How does an antibody grip a surface where small hydrophobic side chains lie among charged ones, and where backbone groups offer hydrogen bonds only at the right distance and angle? That is the problem posed by this site on a PepSY domain-containing protein from Pseudomonas, which spans loops, strands and part of a helix. Nothing here is measured: the structures and the effects on binding are all computational predictions.

Target sequence: MWKLTIFLAALGSANLAFADAQCTRADRSTWQLESIFRSAMKQQGYRITKFRVTPGNCYEIYAFDRSSDRVELYFHPVTFALVKAEPVLRR

Starting antibody Fv: VH: EVQLVQSGAEVKKPGASVKVSCKASGYTFTSYFIHWVRQAPGQGLEWIGGIIILLGDTIYRRKFQGRVTMTADTSTSTVYMELSSLRSEDTAVYYCARQEPPDLLYWGQGTLVTVSS VL: DVQVTQSPSSLSASVGDRVTITCRSSQSQQFLGLKSLVSWYLHKPGKAPQLLIYEISNRASGVPDRFSGSGSGTDFTLTISSLQPEDFATYYCMQSLGQIFTFGQGTKVEIK

This is the structural model for those sequences.
Amino acid sequence: MWKLTIFLAALGSANLAFADAQCTRADRSTWQLESIFRSAMKQQGYRITKFRVTPGNCYEIYAFDRSSDRVELYFHPVTFALVKAEPVLRR
Amino acid sequence: EVQLVQSGAEVKKPGASVKVSCKASGYTFTSYFIHWVRQAPGQGLEWIGGIIILLGDTIYRRKFQGRVTMTADTSTSTVYMELSSLRSEDTAVYYCARQEPPDLLYWGQGTLVTVSS
Amino acid sequence: DVQVTQSPSSLSASVGDRVTITCRSSQSQQFLGLKSLVSWYLHKPGKAPQLLIYEISNRASGVPDRFSGSGSGTDFTLTISSLQPEDFATYYCMQSLGQIFTFGQGTKVEIK
Repeated sequence: MWKLTIFLAALGSANLAFADAQCTRADRSTWQLESIFRSAMKQQGYRITKFRVTPGNCYEIYAFDRSSDRVELYFHPVTFALVKAEPVLRR
Repeated sequence: EVQLVQSGAEVKKPGASVKVSCKASGYTFTSYFIHWVRQAPGQGLEWIGGIIILLGDTIYRRKFQGRVTMTADTSTSTVYMELSSLRSEDTAVYYCARQEPPDLLYWGQGTLVTVSS
Repeated sequence: DVQVTQSPSSLSASVGDRVTITCRSSQSQQFLGLKSLVSWYLHKPGKAPQLLIYEISNRASGVPDRFSGSGSGTDFTLTISSLQPEDFATYYCMQSLGQIFTFGQGTKVEIK
């Protein structure tokens, strides 16, 4: 963990950067709309509190799941497959 | 580096159960998902199911529903697959693999399970 | 329920040949906006499967340029432009839909 480059994989120190999840290299024009994604998440029982597009081309959400537990989830923006999950208290 | 290390070969009798382990290292265990895939002799690859560790959710191929159980122990970063009511047709090499979207990029070395009378 | 069929089941070819393997997938019910993608794997006896192509056409890291993928809708193709000795193996397409994976039955590529 020594470089300005955020895509270096660093293990062990846990902090960094951590390489972000990589979801797709597909061109952004092929992605499904955020509004369709939000509707799909609502139907699955997630209540989104924050949404963003990550450097790894993921739809990232902070949400409550069906059990009302807080989760941070990363989704493929074309397929809506769940790619990665983090606990909200993760560092 | 990401590594998945599986438990050793098993020999079982029909009707028994087998529990195969897959110990993960090199990444945050609960952040990713583990799938199990098998190959019987002379046959193709067959997806068995997977576990979303953080959420505690499991998804099994219908063929295995009722005979397979996947669990995780976060304290040891280990996933287990248990297959019950074994038959000779369950003789196969069993692989664990980590989902890396939406594909299976990292694989364990495989565990041979032999079911014989 | 997704069904995936490959063609052919096996083929014989010589080093230097162009090889084409096709994969036809069924569309599962579209629910919650889920869409499927297709990937391709190589498998040799005694080794774990190896990812070759993901998201229809992207080569995985370290995969030679002779491997290419294409397709759309329900029909997908893996092409090996010039077969090499190390390419004799069984090839699988895999369709992913959410967290459900379905392998094709495989295509064994043998030396002629």

Numbering runs sequentially along each chain shown. Each candidate carries one mutation and is ranked against the template, the best design so far.

What comes of changing heavy-chain tyrosine 32 to glutamine, in CDR-H1?

The candidate scores below the template. Tyrosine rests against the target's Lys84, whereas the glutamine version cannot be placed reliably on the target. A broad ring probably suits the hydrocarbon stretch of lysine better than a flexible amide does.

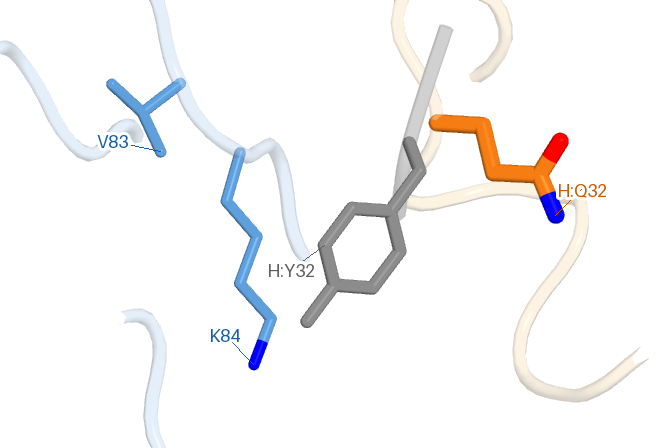
Heavy-chain tyrosine 32 (gray) to glutamine (orange), with the target's Val83 and Lys84 in blue. Throughout, dashed lines are the polar contacts of just the one model drawn; the text follows the consensus of the predictions, so the two can differ.

How does light-chain glutamine 99 to asparagine, in CDR-L3, fare?

It scores far above the template and takes its place. Both amides hydrogen-bond to the backbone of target Leu82, but asparagine, one carbon shorter, also nestles against Ala81 and Leu82. The antibody shifts: heavy-chain Leu55 reaches target Leu73 and Ala85, and light-chain Lys35 meets target Val78. Meanwhile, heavy-chain Ser31 loses its bond to target Glu86, and heavy-chain Phe33 leaves target Val83 and Lys84. The shorter link may allow a closer fit.

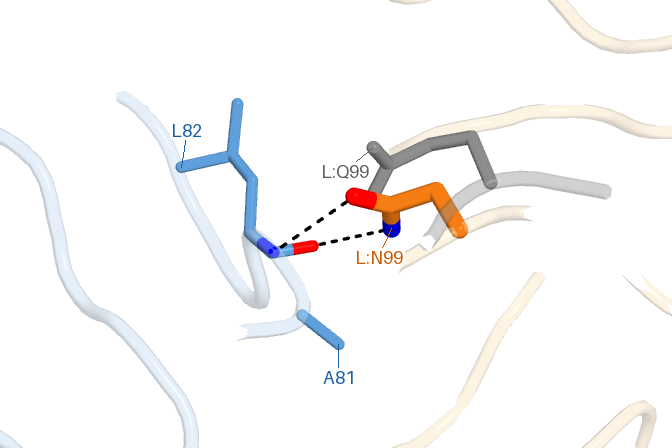
Light-chain glutamine 99 to asparagine, beside target Ala81 and Leu82.

What about heavy-chain proline 102 to alanine, in CDR-H3?

This one scores below the template. Proline lies against target His76, which alanine only grazes. Heavy-chain Ser31 and Phe33 recover their earlier contacts, but heavy-chain Leu55 parts from target Ala85. Alanine may simply be too small to cover the histidine ring.

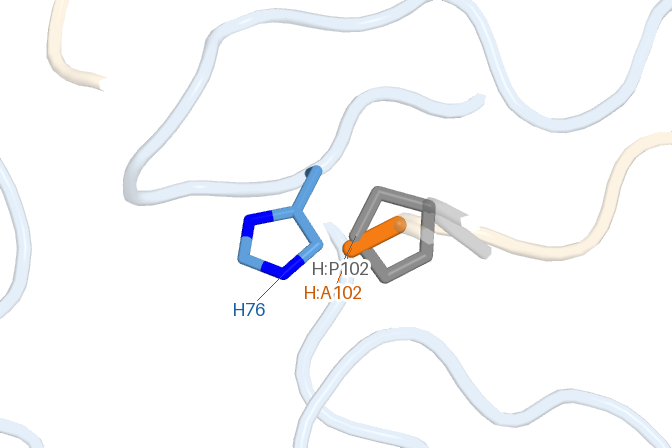
Heavy-chain proline 102 to alanine, next to target His76.

Where does heavy-chain serine 31 to tryptophan, in CDR-H1, land?

It lands below the template. The backbone-to-backbone bond with target Ala85 and the contact with Lys84 survive, and tryptophan adds packing against Glu86. Serine's second bond to the Ala85 backbone disappears, however, suggesting that a well-placed hydroxyl is worth more here than extra surface.

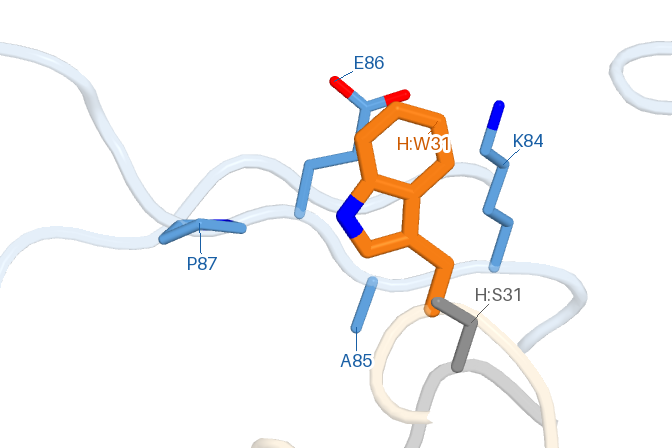
Heavy-chain serine 31 to tryptophan, along target Lys84, Ala85, Glu86 and Pro87.

What follows from heavy-chain glutamine 99 to tyrosine, in CDR-H3?

The mutation scores below the template. Glutamine only brushes target Ala81 and Leu82, while tyrosine settles against Val83. That added packing does not explain the result.

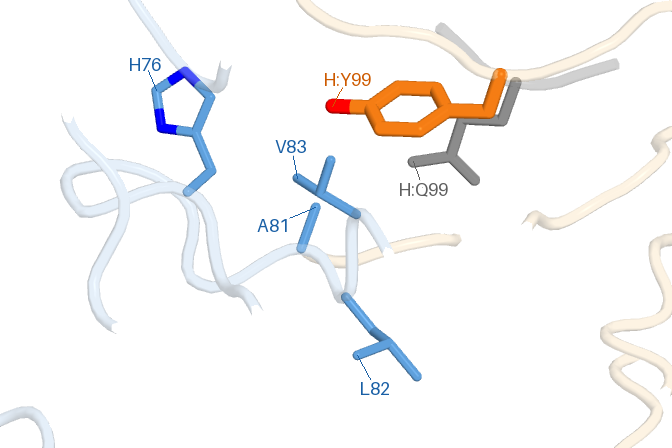
Heavy-chain glutamine 99 to tyrosine, near target His76, Ala81, Leu82 and Val83.

And heavy-chain proline 101 to glutamine, in the same loop?

The candidate scores about level with the template. Proline touches target Cys23 and Val83; glutamine keeps Cys23 and exchanges Val83 for Gln22. Heavy-chain Ile52 also loses touch with target Leu82. The position appears to tolerate a flexible polar residue, with no net benefit from this exchange.

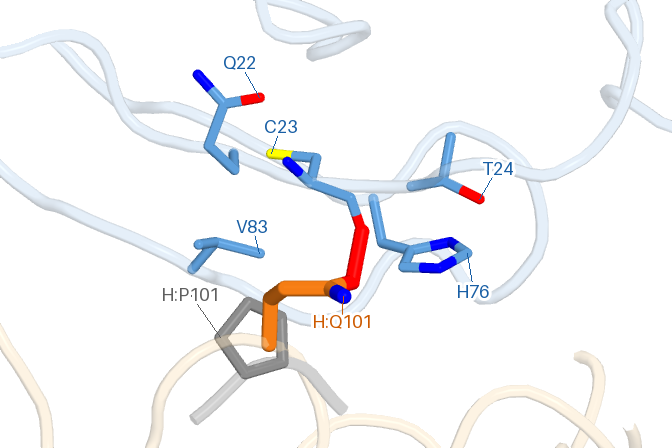
Heavy-chain proline 101 to glutamine, with target Gln22, Cys23 and Val83.

How does heavy-chain leucine 54 to glutamate, in CDR-H2, compare?

It scores far below the template. Leucine spreads across target Ala85, Glu86 and Pro87, and with glutamate no dependable binding arrangement is predicted. Losing hydrophobic cover while bringing a negative charge near Glu86 is a plausible cause.

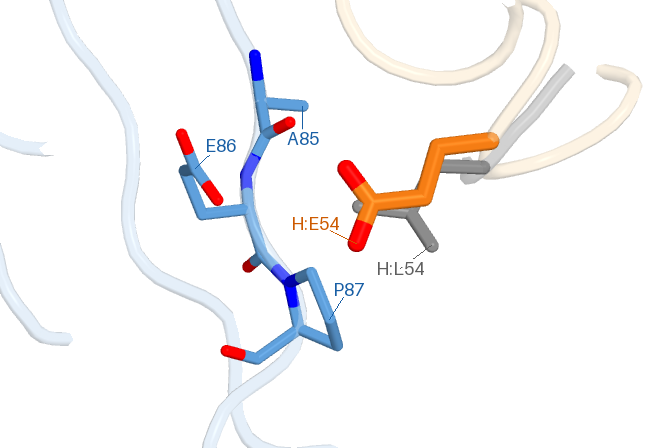
Heavy-chain leucine 54 to glutamate, overlaid on the template's pose beside target Ala85, Glu86 and Pro87.

What happens next door, with heavy-chain leucine 55 to methionine?

This candidate falls far below the template. Leucine fits against a hydrophobic cluster of target Val71, Leu73 and Ala85, while methionine merely skims Tyr46 and Leu73. Since both side chains are nonpolar, leucine's branched shape is probably what counts.

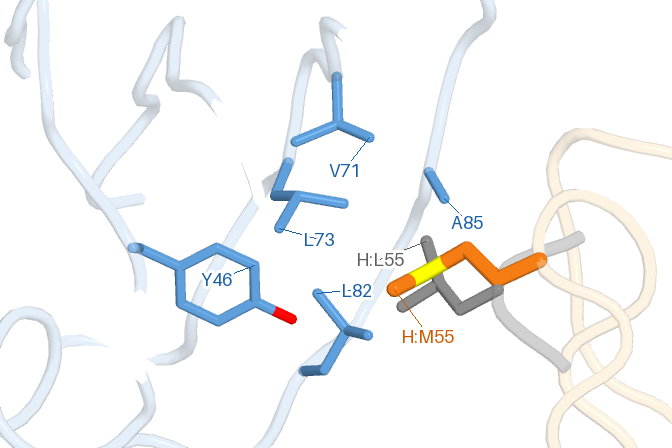
Heavy-chain leucine 55 to methionine, among target Tyr46, Val71, Leu73 and Ala85.

What does heavy-chain proline 101 to serine do in CDR-H3?

It scores above the template and is carried forward. Serine gives up proline's contact with target Val83, but stays against Cys23 and adds a hydrogen bond to its backbone. Glutamine makes no such bond, so the gain likely reflects a short hydroxyl in the right place, not polarity alone.

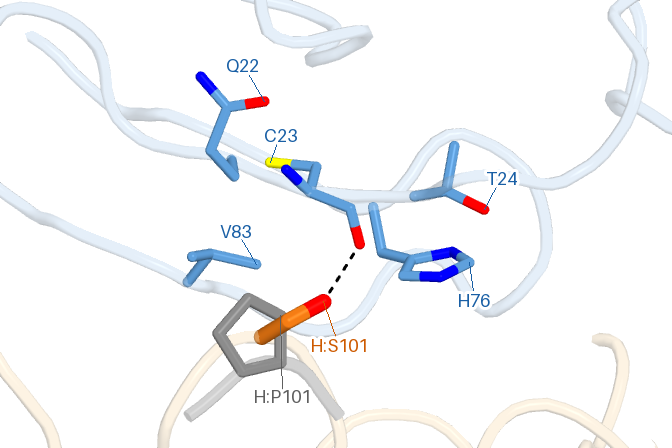
Heavy-chain proline 101 to serine, near target Cys23, Thr24 and Val83.

How does a framework mutation, light-chain tyrosine 54 to glutamate, turn out?

Candidate and template score about the same. Tyrosine's hydrogen bond and packing with target Arg25 become a salt bridge. Light-chain Asn58 and Arg59 gain contacts with that arginine, while light-chain Glu55 loses a bond to its backbone. Charges must shed water to pair, which may offset their attraction.

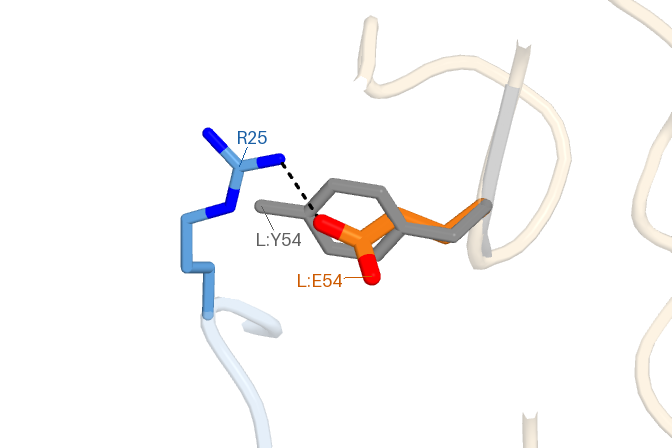
Light-chain tyrosine 54 to glutamate, beside target Arg25.

Where does heavy-chain proline 102 to leucine, in CDR-H3, rank?

It scores roughly even with the template. Leucine preserves the packing against target His76 that alanine largely loses, suggesting that nonpolar bulk matters more than proline's ring. Elsewhere, heavy-chain Phe33 and light-chain Lys35 gain contacts as heavy-chain Ser31 and Leu55 lose some. Proline stays.

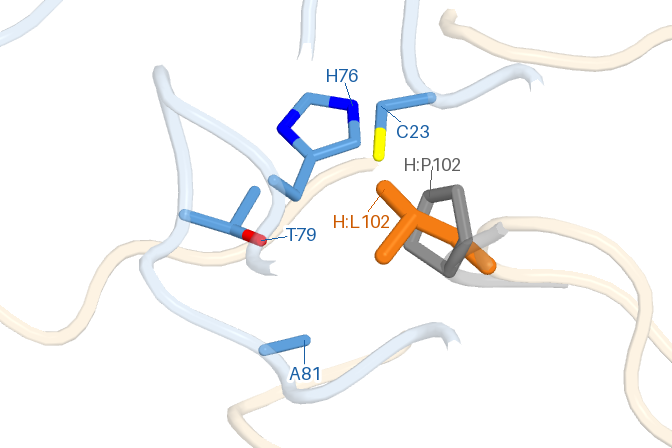
Heavy-chain proline 102 to leucine, with target Cys23, His76, Thr79 and Ala81.

What is the effect of heavy-chain phenylalanine 33 to aspartate, in CDR-H1?

The candidate scores far below the template. Phenylalanine leans on target Leu82, and the aspartate version yields no trustworthy placement. A small charged group is presumably a poor partner for that hydrophobic side chain.

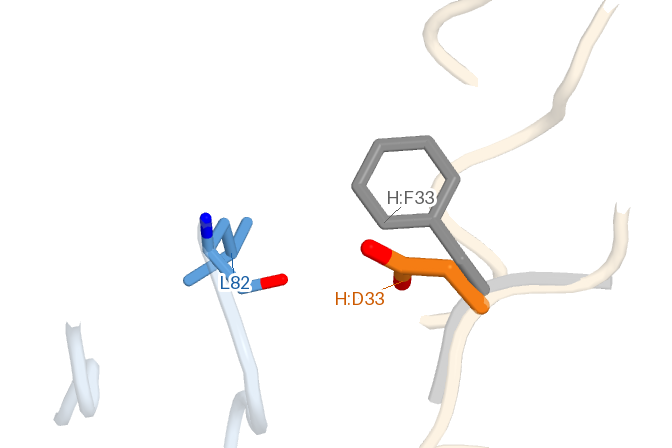
Heavy-chain phenylalanine 33 to aspartate, overlaid on the template's pose next to target Leu82.

How about light-chain leucine 34 to alanine, in CDR-L1?

Scoring above the template, this candidate replaces it. Leucine contacts target Phe80, whereas alanine contacts both Thr79 and Phe80. Neighboring light-chain Lys35 also gains a backbone-to-backbone hydrogen bond with target Val78. Removing bulk seems to let the two loops draw closer.

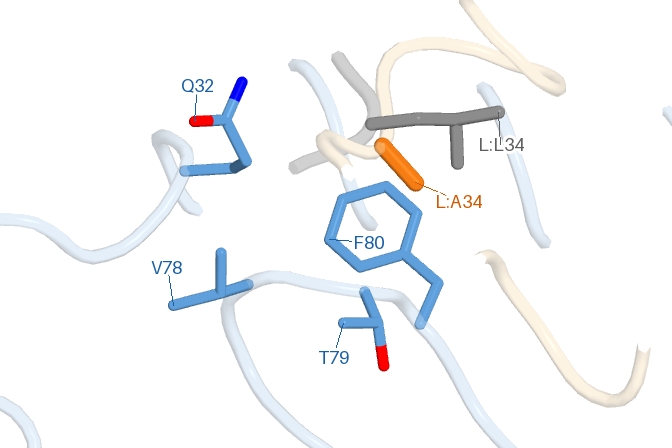
Light-chain leucine 34 to alanine, by target Gln32, Val78, Thr79 and Phe80.

What does light-chain tyrosine 54 to glutamate do on this template?

Again it scores about level, and tyrosine remains. Here tyrosine lies against target Arg25, while glutamate holds no lasting contact with the target. With or without a salt bridge the ranking hardly moves, so this framework position probably contributes little.

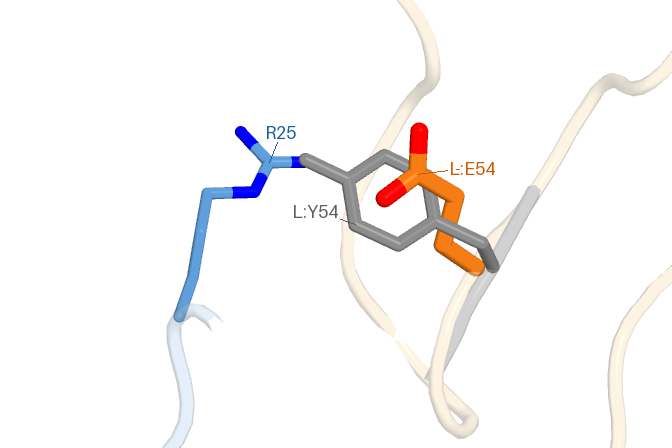
Light-chain tyrosine 54 to glutamate, shown with target Arg25.

What results from light-chain glutamate 55 to tyrosine, in CDR-L2?

The mutation drops the candidate far below the template. Glutamate hydrogen-bonds to target Thr24 and His76 and to the backbone of Arg25 and Ala26; tyrosine sustains no contact. Heavy-chain Ser101 and Pro102 and light-chain Ala34 also lose interactions. A compact carboxylate can accept bonds from several directions, an anchoring role that a bulky phenol apparently cannot fill.

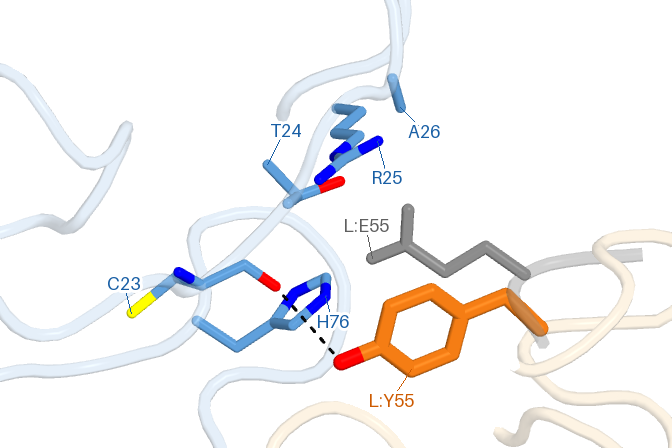
Light-chain glutamate 55 to tyrosine, among target Thr24, Arg25, Ala26 and His76.

How does light-chain isoleucine 100 to asparagine, in CDR-L3, fare?

It scores on a par with the template, which is retained. Neither side chain engages the target consistently, which may be why the switch from hydrophobic to polar matters so little.

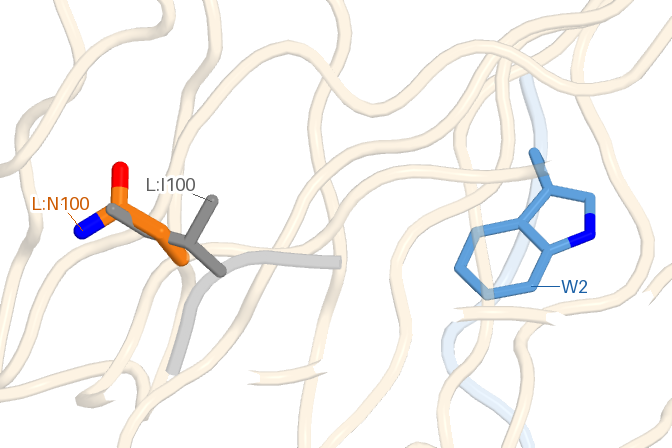
Light-chain isoleucine 100 to asparagine, with target Trp2.

Which design ranks highest overall?

It combines light-chain glutamine 99 to asparagine, heavy-chain proline 101 to serine and light-chain leucine 34 to alanine. It scores far above the start, and its interface is predicted with confidence.

Its sequence: VH: EVQLVQSGAEVKKPGASVKVSCKASGYTFTSYFIHWVRQAPGQGLEWIGGIIILLGDTIYRRKFQGRVTMTADTSTSTVYMELSSLRSEDTAVYYCARQESPDLLYWGQGTLVTVSS VL: DVQVTQSPSSLSASVGDRVTITCRSSQSQQFLGAKSLVSWYLHKPGKAPQLLIYEISNRASGVPDRFSGSGSGTDFTLTISSLQPEDFATYYCMQSLGNIFTFGQGTKVEIK

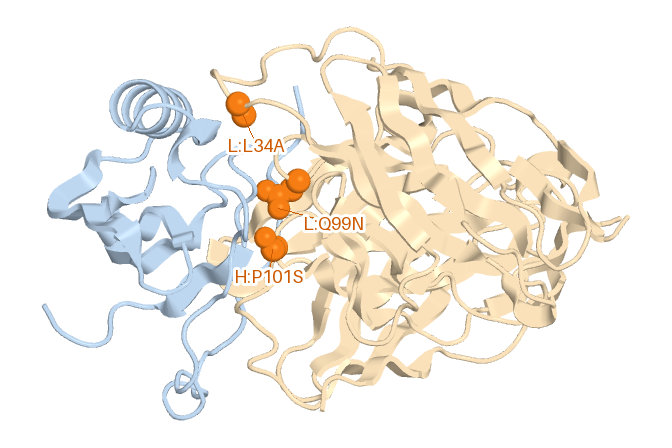
The whole final complex, with the target pale blue, the antibody pale orange and the mutated side chains as orange spheres.

What does this target want from a binder?

The predictions favor well-fitted hydrophobic cover from the heavy chain: Phe33 on target Leu82, Leu54 across target Ala85 to Pro87, and branched Leu55 at target Val71, Leu73 and Ala85. They also favor aromatic heavy-chain Tyr32 against target Lys84, and proline or leucine at heavy-chain 102 against target His76.

Around that packing, they favor compact polar groups that reach the target's backbone: light-chain Glu55 at Arg25 and Ala26, light-chain Asn99 at Leu82, heavy-chain Ser101 at Cys23 and heavy-chain Ser31 at Ala85. A small residue at light-chain 34 suits the target loop from Val78 to Phe80.

Predicted binding suffers most from acidic residues at heavy-chain 33 or 54, methionine at heavy-chain 55, or tyrosine in place of light-chain Glu55. Large aromatics at heavy-chain 31 and 99 are also disfavored, even though they add packing.